Client: My target is 4a-hydroxytetrahydrobiopterin dehydratase from Pseudomonadota: MNDDFQGWERRDKPPTLFRRFAFAQYAQTRAFLDALSALSEEIQRHPQNINFGTTYVNITIGAVDDTALSAEDEQFAGRIAALAERGE

My starting nanobody is: QVQLVESGGGLVQAGGSLRLSCAASGRTFSIKAMGWFRQAPGKEREFVAAIIWSGGSTYYADSVKGRFTISRDNAKNTVYLQMNSLKPEDTAVYYCAASKRWLAVLFEGDADYWGQGTQVTVSS

Predicted starting complex, target first:
């Protein structure tokens, strides 16, 4: 089991960062996803995987192969976490 | 512009499978993502699954994760939704959607192009 990276679970095979974001209600979940969409276009990156429901969003960052996590991946993860901390 | 045409809908028993197809034509080089929404009678249209055109990253509504798989054939400008372990609550009109921005496909109001829909009915 890998240690956290700034609130993200570090995984191997493939090397990825995973985090579940939870919200009180759909409006907050939707606002987070809207902010994520804007961020993705701003920095020209998108998550490898998103799985979401009414009150949570699961995000995986990294490549689909064994490519190591880059500094850009880690910066993206940090930016996403900042969106969830109510910079909405 | 871009036209999206769904096919593959039909009647299936619970526990069964269907594969939906959505063929894109027109100015398809502008599309960054394609996906599926569904709408049951009297309910809001909801996101089901999406795939990023380049690289193949996939996104799912939690209600279908593990049962549905989205895939693409870039040579045919076509996306597929393989629906396994179907349940009566999966009964809906399934709409193909496409967007010029990666994550816009997650939201009905932000998707740029829509198909006419294909009916999926899951009986007990």
């Amino acid at each position: 089991m890998n240690d956290d990276f700034q609130g993200w679970e570090r995984r191997d095979k493939p090397p990825t960062l995973f985090r579940r974001f939870a919200f009180a209600q759909y409006a907050q979940t939707r606002a987070f996803l809207d902010a994520l969409s804007a961020l993705s276009e701003e920095i020209q990156r998108h998550p490898q995987n998103i799985n979401f429901g009414t009150t949570y969003v699961n995000i995986t960052i990294g490549a689909v192969d064994d490519t190591a996590l880059s500094a850009e991946d880690e910066q993206f993860a940090g930016r996403i976490a900042a969106l969830a901390e109510r910079g909405e | 512009q871009v036209q999206l045409v769904e096919s593959g809908g039909g009647l299936v028993q619970a526990g069964g499978s269907l594969r939906l197809s959505c063929a894109a034509s027109g100015r398809t080089f502008s599309i960054k993502a394609m996906g599926w929404f569904r709408q049951a009678p009297g309910k809001e249209r909801e996101f089901v699954a999406a795939i990023i055109w380049s690289g193949g990253s996939t996104y799912y509504a939690d209600s279908v994760k593990g049962r549905f798989t989205i895939s693409r054939d870039n040579a045919k400008n076509t996306v597929y939704l393989q629906m396994n372990s179907l349940k009566p609550e999966d009964t809906a009109v399934y709409y193909c959607a496409a967007s010029k921005r990666w994550l816009a496909v997650l939201f009905e109001g932000d998707a740029d192009y829509w198909g006419q829909g294909t009916q999926v009915t899951v009986s007990s």

How does it sit?

Consultant: All structures and binding changes here are computed, with none measured in the lab. Numbering runs sequentially along each chain, without an antibody scheme.

The nanobody's CDR2 and adjoining framework run alongside the target strand from Q48 to F52, with Y60 pairing backbone to backbone. CDR3 lies against the target helix spanning R30 to E41 and reaches the loop around H46. K32 in CDR1 forms a salt bridge with the target's E41. Each variant is compared with the best design so far, the incumbent.

Client: In CDR3, F107 rests against the target's R30 and L33. What does F107V do?

Consultant: It is predicted to be very harmful, and no reliable binding arrangement emerges. Valine is probably too short to cover that part of the helix.

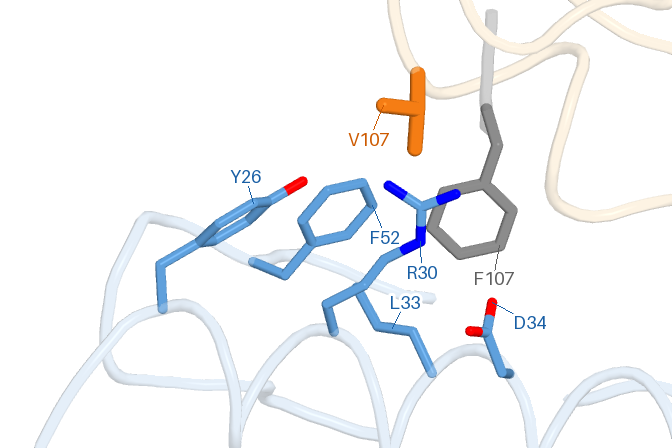
F107V near target residues R30, L33 and F52, with old side chains gray, new ones orange and the target's residues blue. Each close-up shows one of several predicted models, with close polar atoms joined by dashes; only those that persist from model to model count as bonds in the text.

Client: What about F107Q with S57I, where CDR2's serine touches the target's Q48?

Consultant: That pair comes out behind in the prediction. The nanobody shifts, bringing I57 against the target's H46 and Q107 against its F52. R101 gains a salt bridge to the target's D34 but nears its like-charged R30, while T58 and Y59 lose hydrogen bonds. Either change could be responsible.

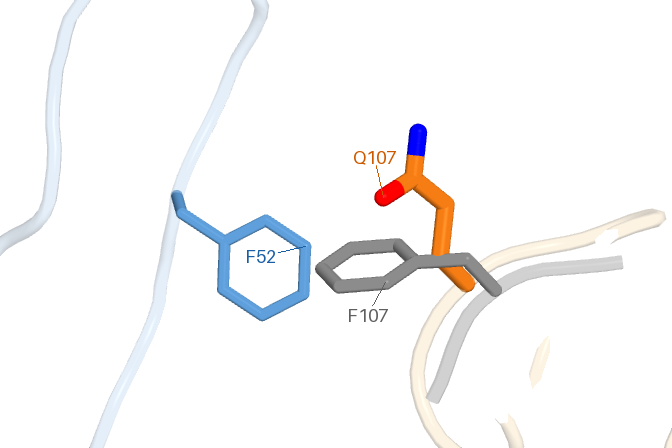
F107Q beside target residue F52, with the old binder laid onto the new pose.

Client: Y59 in CDR2 hydrogen-bonds to the target's H46 and P47 backbone and leans on N49 and I50. L103 in CDR3 nestles among the target's L36, S37, S40 and I50. Suppose we make Y59T and L103E?

Consultant: The modelled interaction gets much weaker, with no dependable placement. Losing the ring could hurt, as could burying a charge in a partly nonpolar hollow.

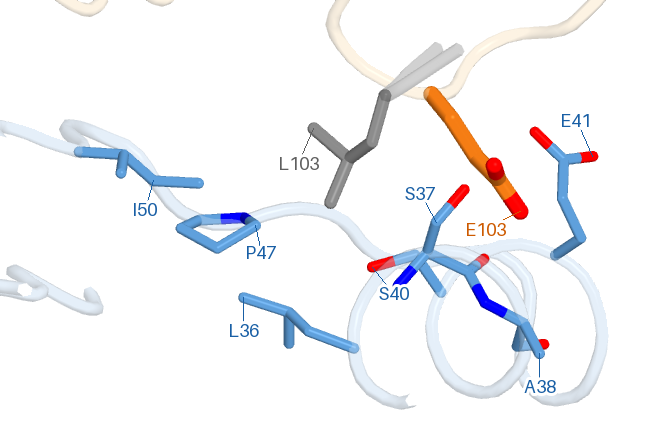
L103E among target residues L36, S37, S40 and I50, with the variant laid onto the earlier pose.

Client: And L103I with F107G, at those two helix contacts?

Consultant: This variant is predicted to bind far more weakly and has no convincing pose. Glycine removes the ring entirely, which may be explanation enough, so isoleucine's own effect is unknown.

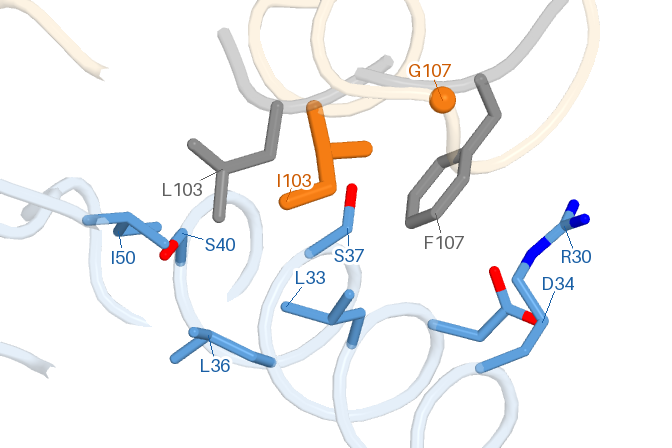
L103I and F107G near target residues R30, L33, L36 and I50, with the variant laid onto the earlier pose.

Client: D110 in CDR3 sits close to the target's D34, also negative. How does D110G fare?

Consultant: It is computed to be favorable and becomes the incumbent. G110 makes no lasting contact, but the nanobody's F107 now also touches the target's D34. Removing the repulsion probably lets the loop settle against the helix.

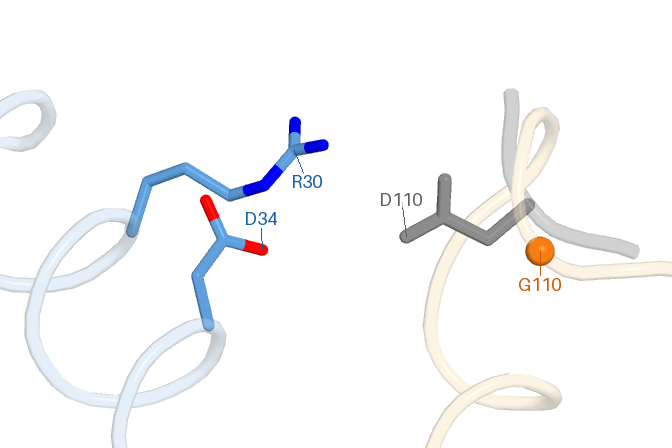
D110G near target residues R30 and D34.

Client: What if Y59L replaces the tyrosine spanning the target's H46, P47, N49 and I50?

Consultant: It falls far behind in the prediction. Leucine retains only the contact with I50. It lacks both the hydroxyl and the broad, flat ring, and either loss could matter.

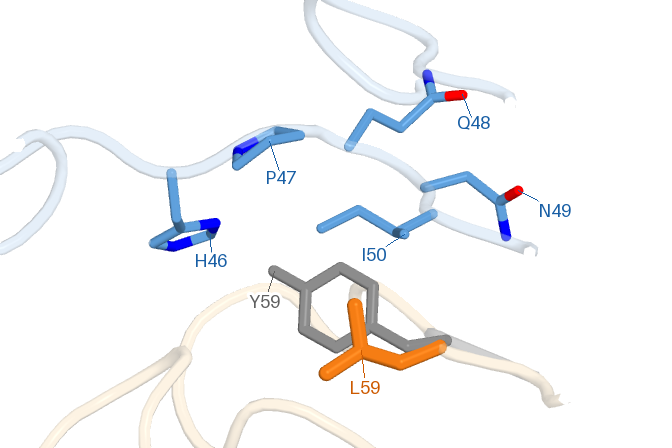
Y59L beside target residues H46 to I50.

Client: Then consider Y59F with T58Q. In CDR2, T58 bonds through its backbone to the target's Q48, N49 and I50, and through its side chain to N49.

Consultant: The pair is predicted to be harmless but no real gain, so the incumbent stays. Q58 keeps the backbone bonds and loses the side-chain one. F59 gives up tyrosine's hydrogen bonds yet still covers the target's N49 and I50, suggesting that the ring matters more than the hydroxyl.

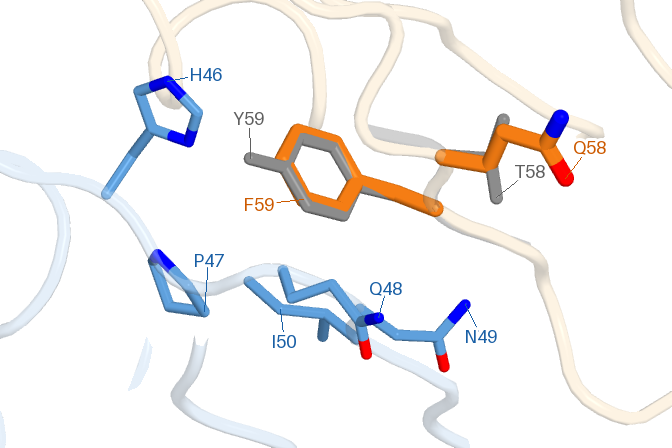
Y59F and T58Q along target residues H46 to I50.

Client: L103 now touches the target's P47 as well as L36, S37, S40 and I50. What about L103F?

Consultant: It is computed to be strongly unfavorable, leaving the placement uncertain. Phenylalanine is hydrophobic too, so the likely problem is fitting a larger, rigid side chain into that hollow.

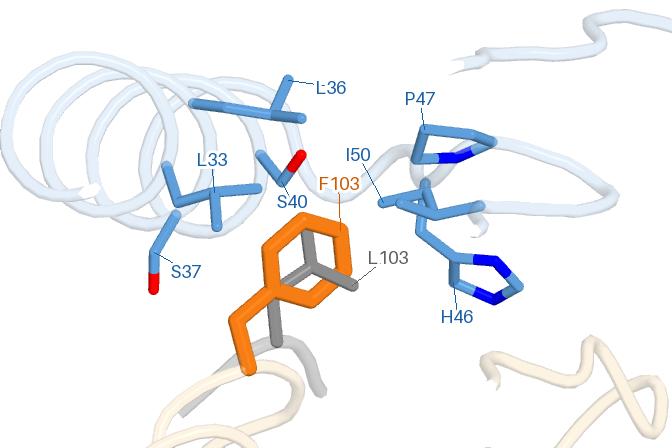
L103F among target residues L36, S37, S40, P47 and I50.

Client: How about Y59D with F107N, replacing the ring on the target's strand and the one over its R30, L33 and D34?

Consultant: Predicted binding is much weaker, and no trustworthy complex forms. Short polar groups presumably cannot replace the aromatic surfaces, though their separate effects are unresolved.

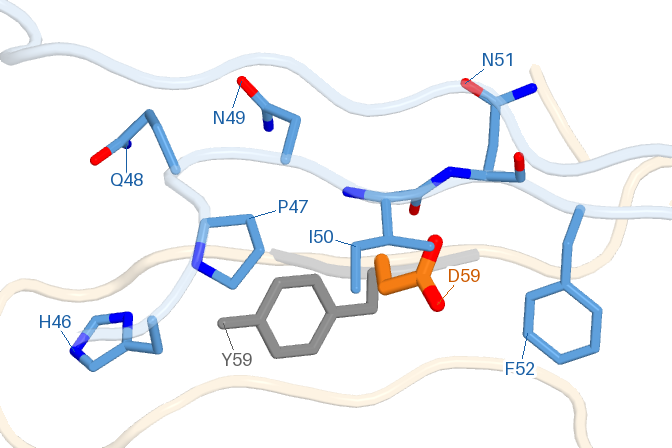
Y59D near target residues H46 to F52, with the variant laid onto the earlier pose.

Client: R101 in CDR3 lies against the target's E41. What happens with R101A plus L103V in the hollow?

Consultant: Together they are predicted to be very harmful, with no settled pose. Valine may underfill the hollow, and alanine removes a positive charge beside an acidic residue. Neither can be singled out.

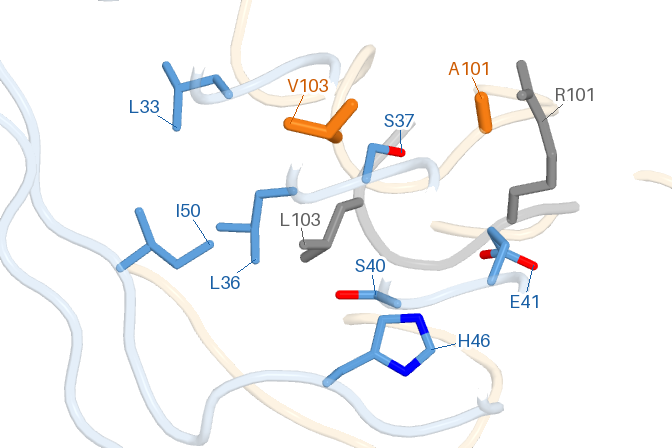
L103V and R101A near target residues L36, S40, E41 and I50.

Client: Neither G55 in CDR2 nor E108 in CDR3 touches the target consistently. What do G55D and E108P do?

Consultant: The modelled interaction gets stronger, and both changes enter the incumbent. D55 adds a hydrogen bond to the target's H46, a suitable partner for a carboxylate. P108 still makes no stable contact, but may stiffen the loop or help by removing a negative charge. Either change could supply the gain.

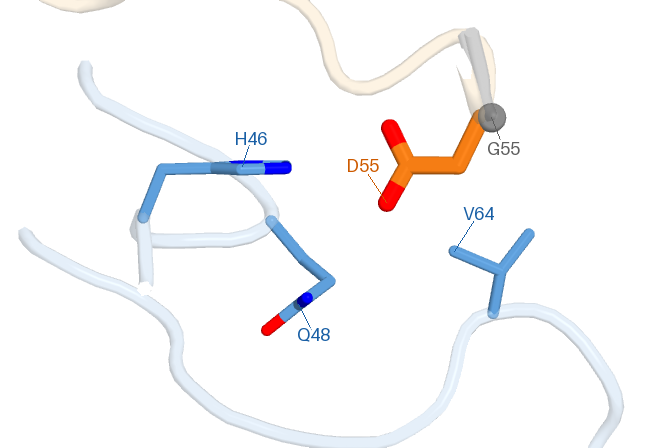
G55D near target residues H46 and Q48.

Client: T58 now holds the target's Q48, N49 and I50 through its backbone alone, and A111 in CDR3 has no regular partner. What about T58N with A111V?

Consultant: This variant is predicted to bind more tightly and takes over as incumbent. N58 keeps the backbone bonds and adds a side-chain hydrogen bond to the target's N49. That is a plausible reason, although V111, still without a partner, could contribute indirectly.

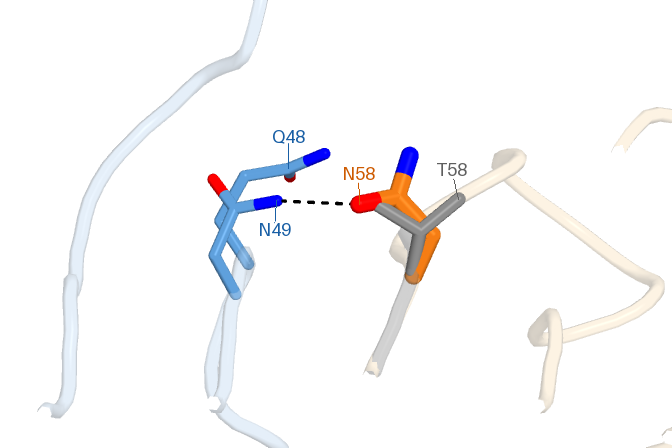
T58N beside target residues Q48 and N49.

Client: In CDR3, W102 lies across the target's Q44, R45 and H46, with a backbone bond to E41, while V105 makes no persistent contact. Suppose we try W102L and V105I?

Consultant: The prediction is about level, so neither is kept. L102 retains the E41 bond and Q44 contact, I105 remains unengaged, and the nanobody's K32 gains a hydrogen bond to the target's Q44. Tryptophan's wider coverage seems dispensable in this combination.

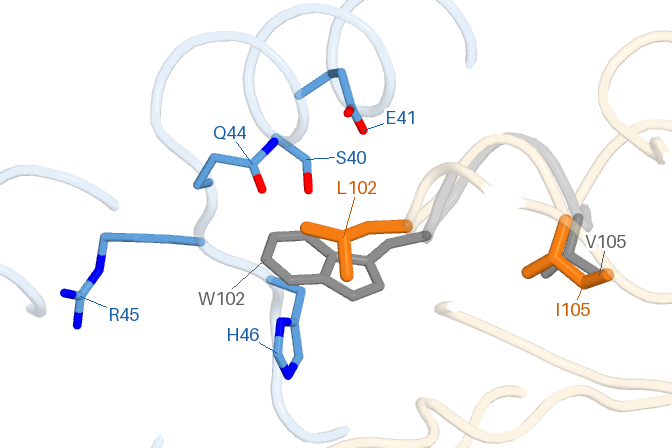
W102L and V105I near target residues E41, Q44, R45 and H46.

Client: And D55L, at the aspartate bonded to the target's H46?

Consultant: That is computed to be highly unfavorable. Leucine touches H46 but cannot hydrogen-bond to it. Since the earlier glycine lacked that bond too, nonpolar bulk in a polar spot may add to the cost.

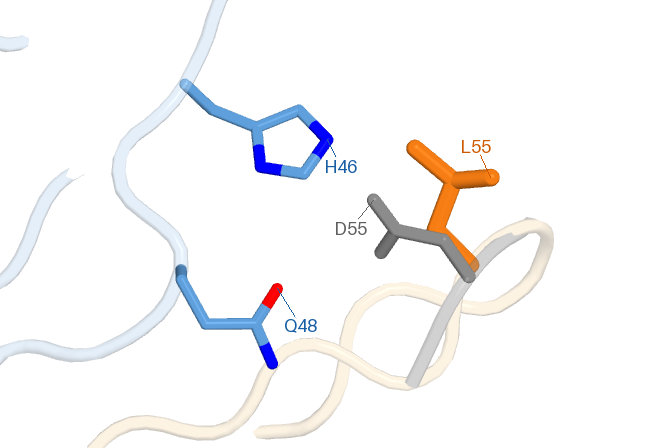
D55L beside target residues H46 and Q48.

Client: What does F107Y do to the ring over the target's R30, L33 and D34?

Consultant: It comes out far behind in the prediction. Tyrosine keeps those contacts, reaches the target's S37 and hydrogen-bonds to D34, while the nanobody's L106 presses against the target's I50 and F52. However, CDR2 loses its hold on the target's Q48 and a backbone bond to N49. Accommodating the hydroxyl seems to disturb the strand pairing.

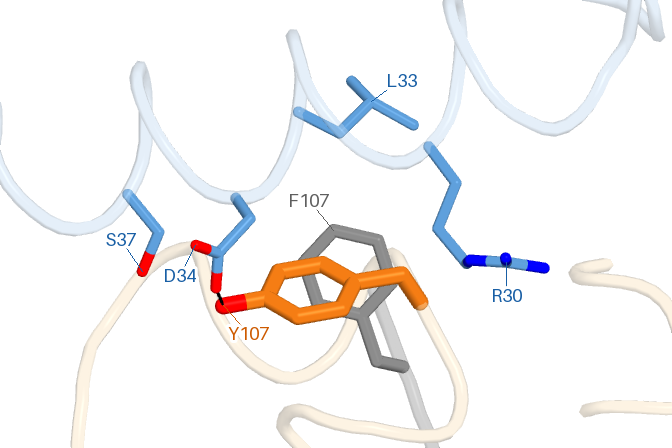
F107Y near target residues R30, L33, D34 and S37.

Client: Y59 now bonds to the target's P47 backbone and covers N49 and I50, and R101 still meets the target's E41. How do Y59R and R101K fare?

Consultant: The modelled interaction weakens sharply, and no credible pose remains. Lysine preserves the charge at 101, so I suspect the lost ring at 59, but this pair cannot establish that.

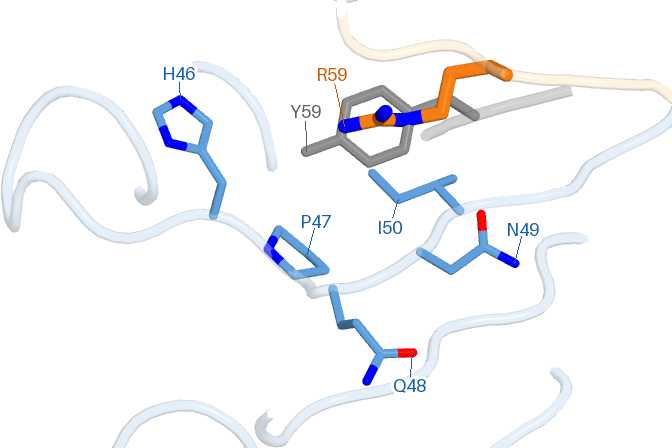
Y59R beside target residues H46 to I50.

Client: I52 in CDR2 touches the target's H46. What about I52F together with Y59L on the strand?

Consultant: The combination is predicted to bind much more weakly. The nanobody's new F52 still touches the target's H46, but L59 reaches only I50. The hydrogen bond from D55 to the target's H46 disappears, though S54 gains one. Y59L alone was already predicted to be very harmful, so I52F's effect is unclear.

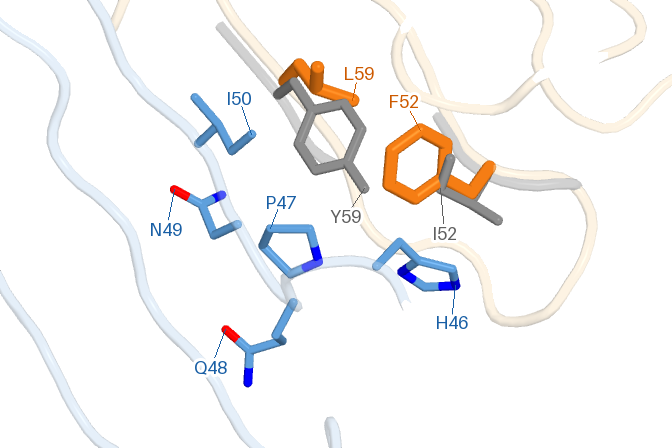
Y59L and I52F near target residues H46 to I50.

Client: And S57D, beside the target's Q48, with L103R in the hollow?

Consultant: They are computed to be very unfavorable, without a reliable docking position. A long, charged arginine probably fits badly in leucine's place, though the aspartate may contribute.

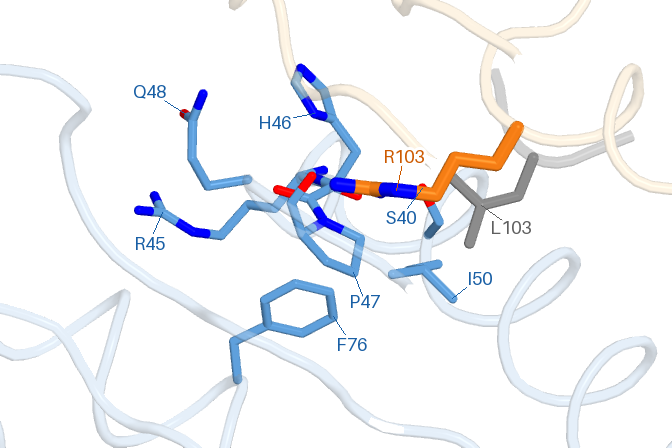
L103R near target residues S40, H46, P47 and I50, with the variant laid onto the earlier pose.

Client: L106 in CDR3 only grazes the target's L33, I50 and F52. What does L106D do?

Consultant: It is predicted to be very harmful, and the pose becomes uncertain. Those neighbors are all hydrophobic, so a carboxylate would probably lose water without finding a partner. Light contact need not mean a tolerant position.

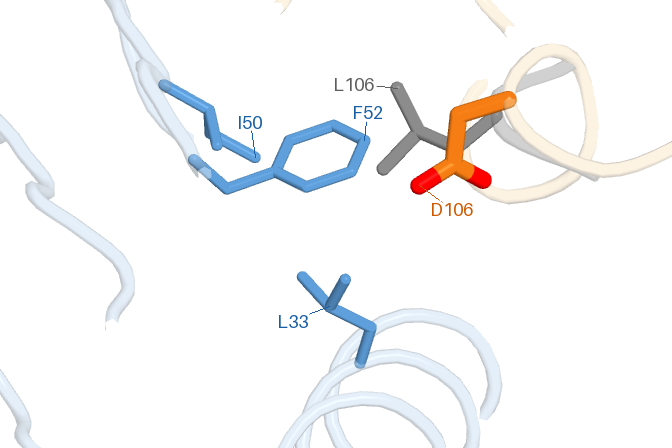
L106D near target residues L33, I50 and F52, with the variant laid onto the earlier pose.

Client: Which design is best overall?

Consultant: The incumbent carrying G55D, T58N, E108P, D110G and A111V. It has a confidently modelled interface and is predicted to bind much more tightly than the start: QVQLVESGGGLVQAGGSLRLSCAASGRTFSIKAMGWFRQAPGKEREFVAAIIWSDGSNYYADSVKGRFTISRDNAKNTVYLQMNSLKPEDTAVYYCAASKRWLAVLFPGGVDYWGQGTQVTVSS

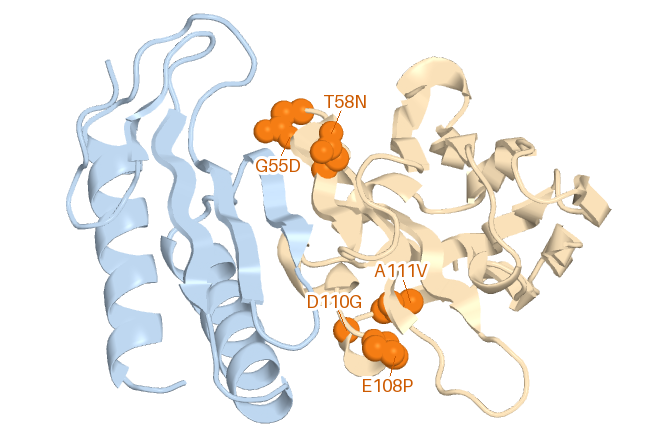
The final complex, with the target pale blue, the binder pale orange and side chains differing from the start as orange spheres.

Client: So what does this target want from a binder?

Consultant: The predictions favor backbone pairing with the target's Q48 to F52 strand, through nanobody positions 58 to 62, with an aromatic ring at 59 over the target's N49 and I50. In CDR3 they favor leucine at 103 in the hollow between helix and strand, a nonpolar residue at 106, and phenylalanine at 107 against the target's R30 and L33.

Around that core, they favor aspartate at 55 for the target's H46 and asparagine at 58 for its N49, though each arrived alongside another change. The nanobody's K32 and R101 remain beside the target's E41, but neither is varied alone. Position 102 appears more forgiving.

The predictions argue against a negative charge near the target's D34, charges on its hydrophobic patch, leucine at 55, extra bulk at 103, and shrinking the rings at 59 or 107. Even an added hydrogen bond, as with tyrosine at 107, can accompany weaker predicted binding when the strand pairing suffers.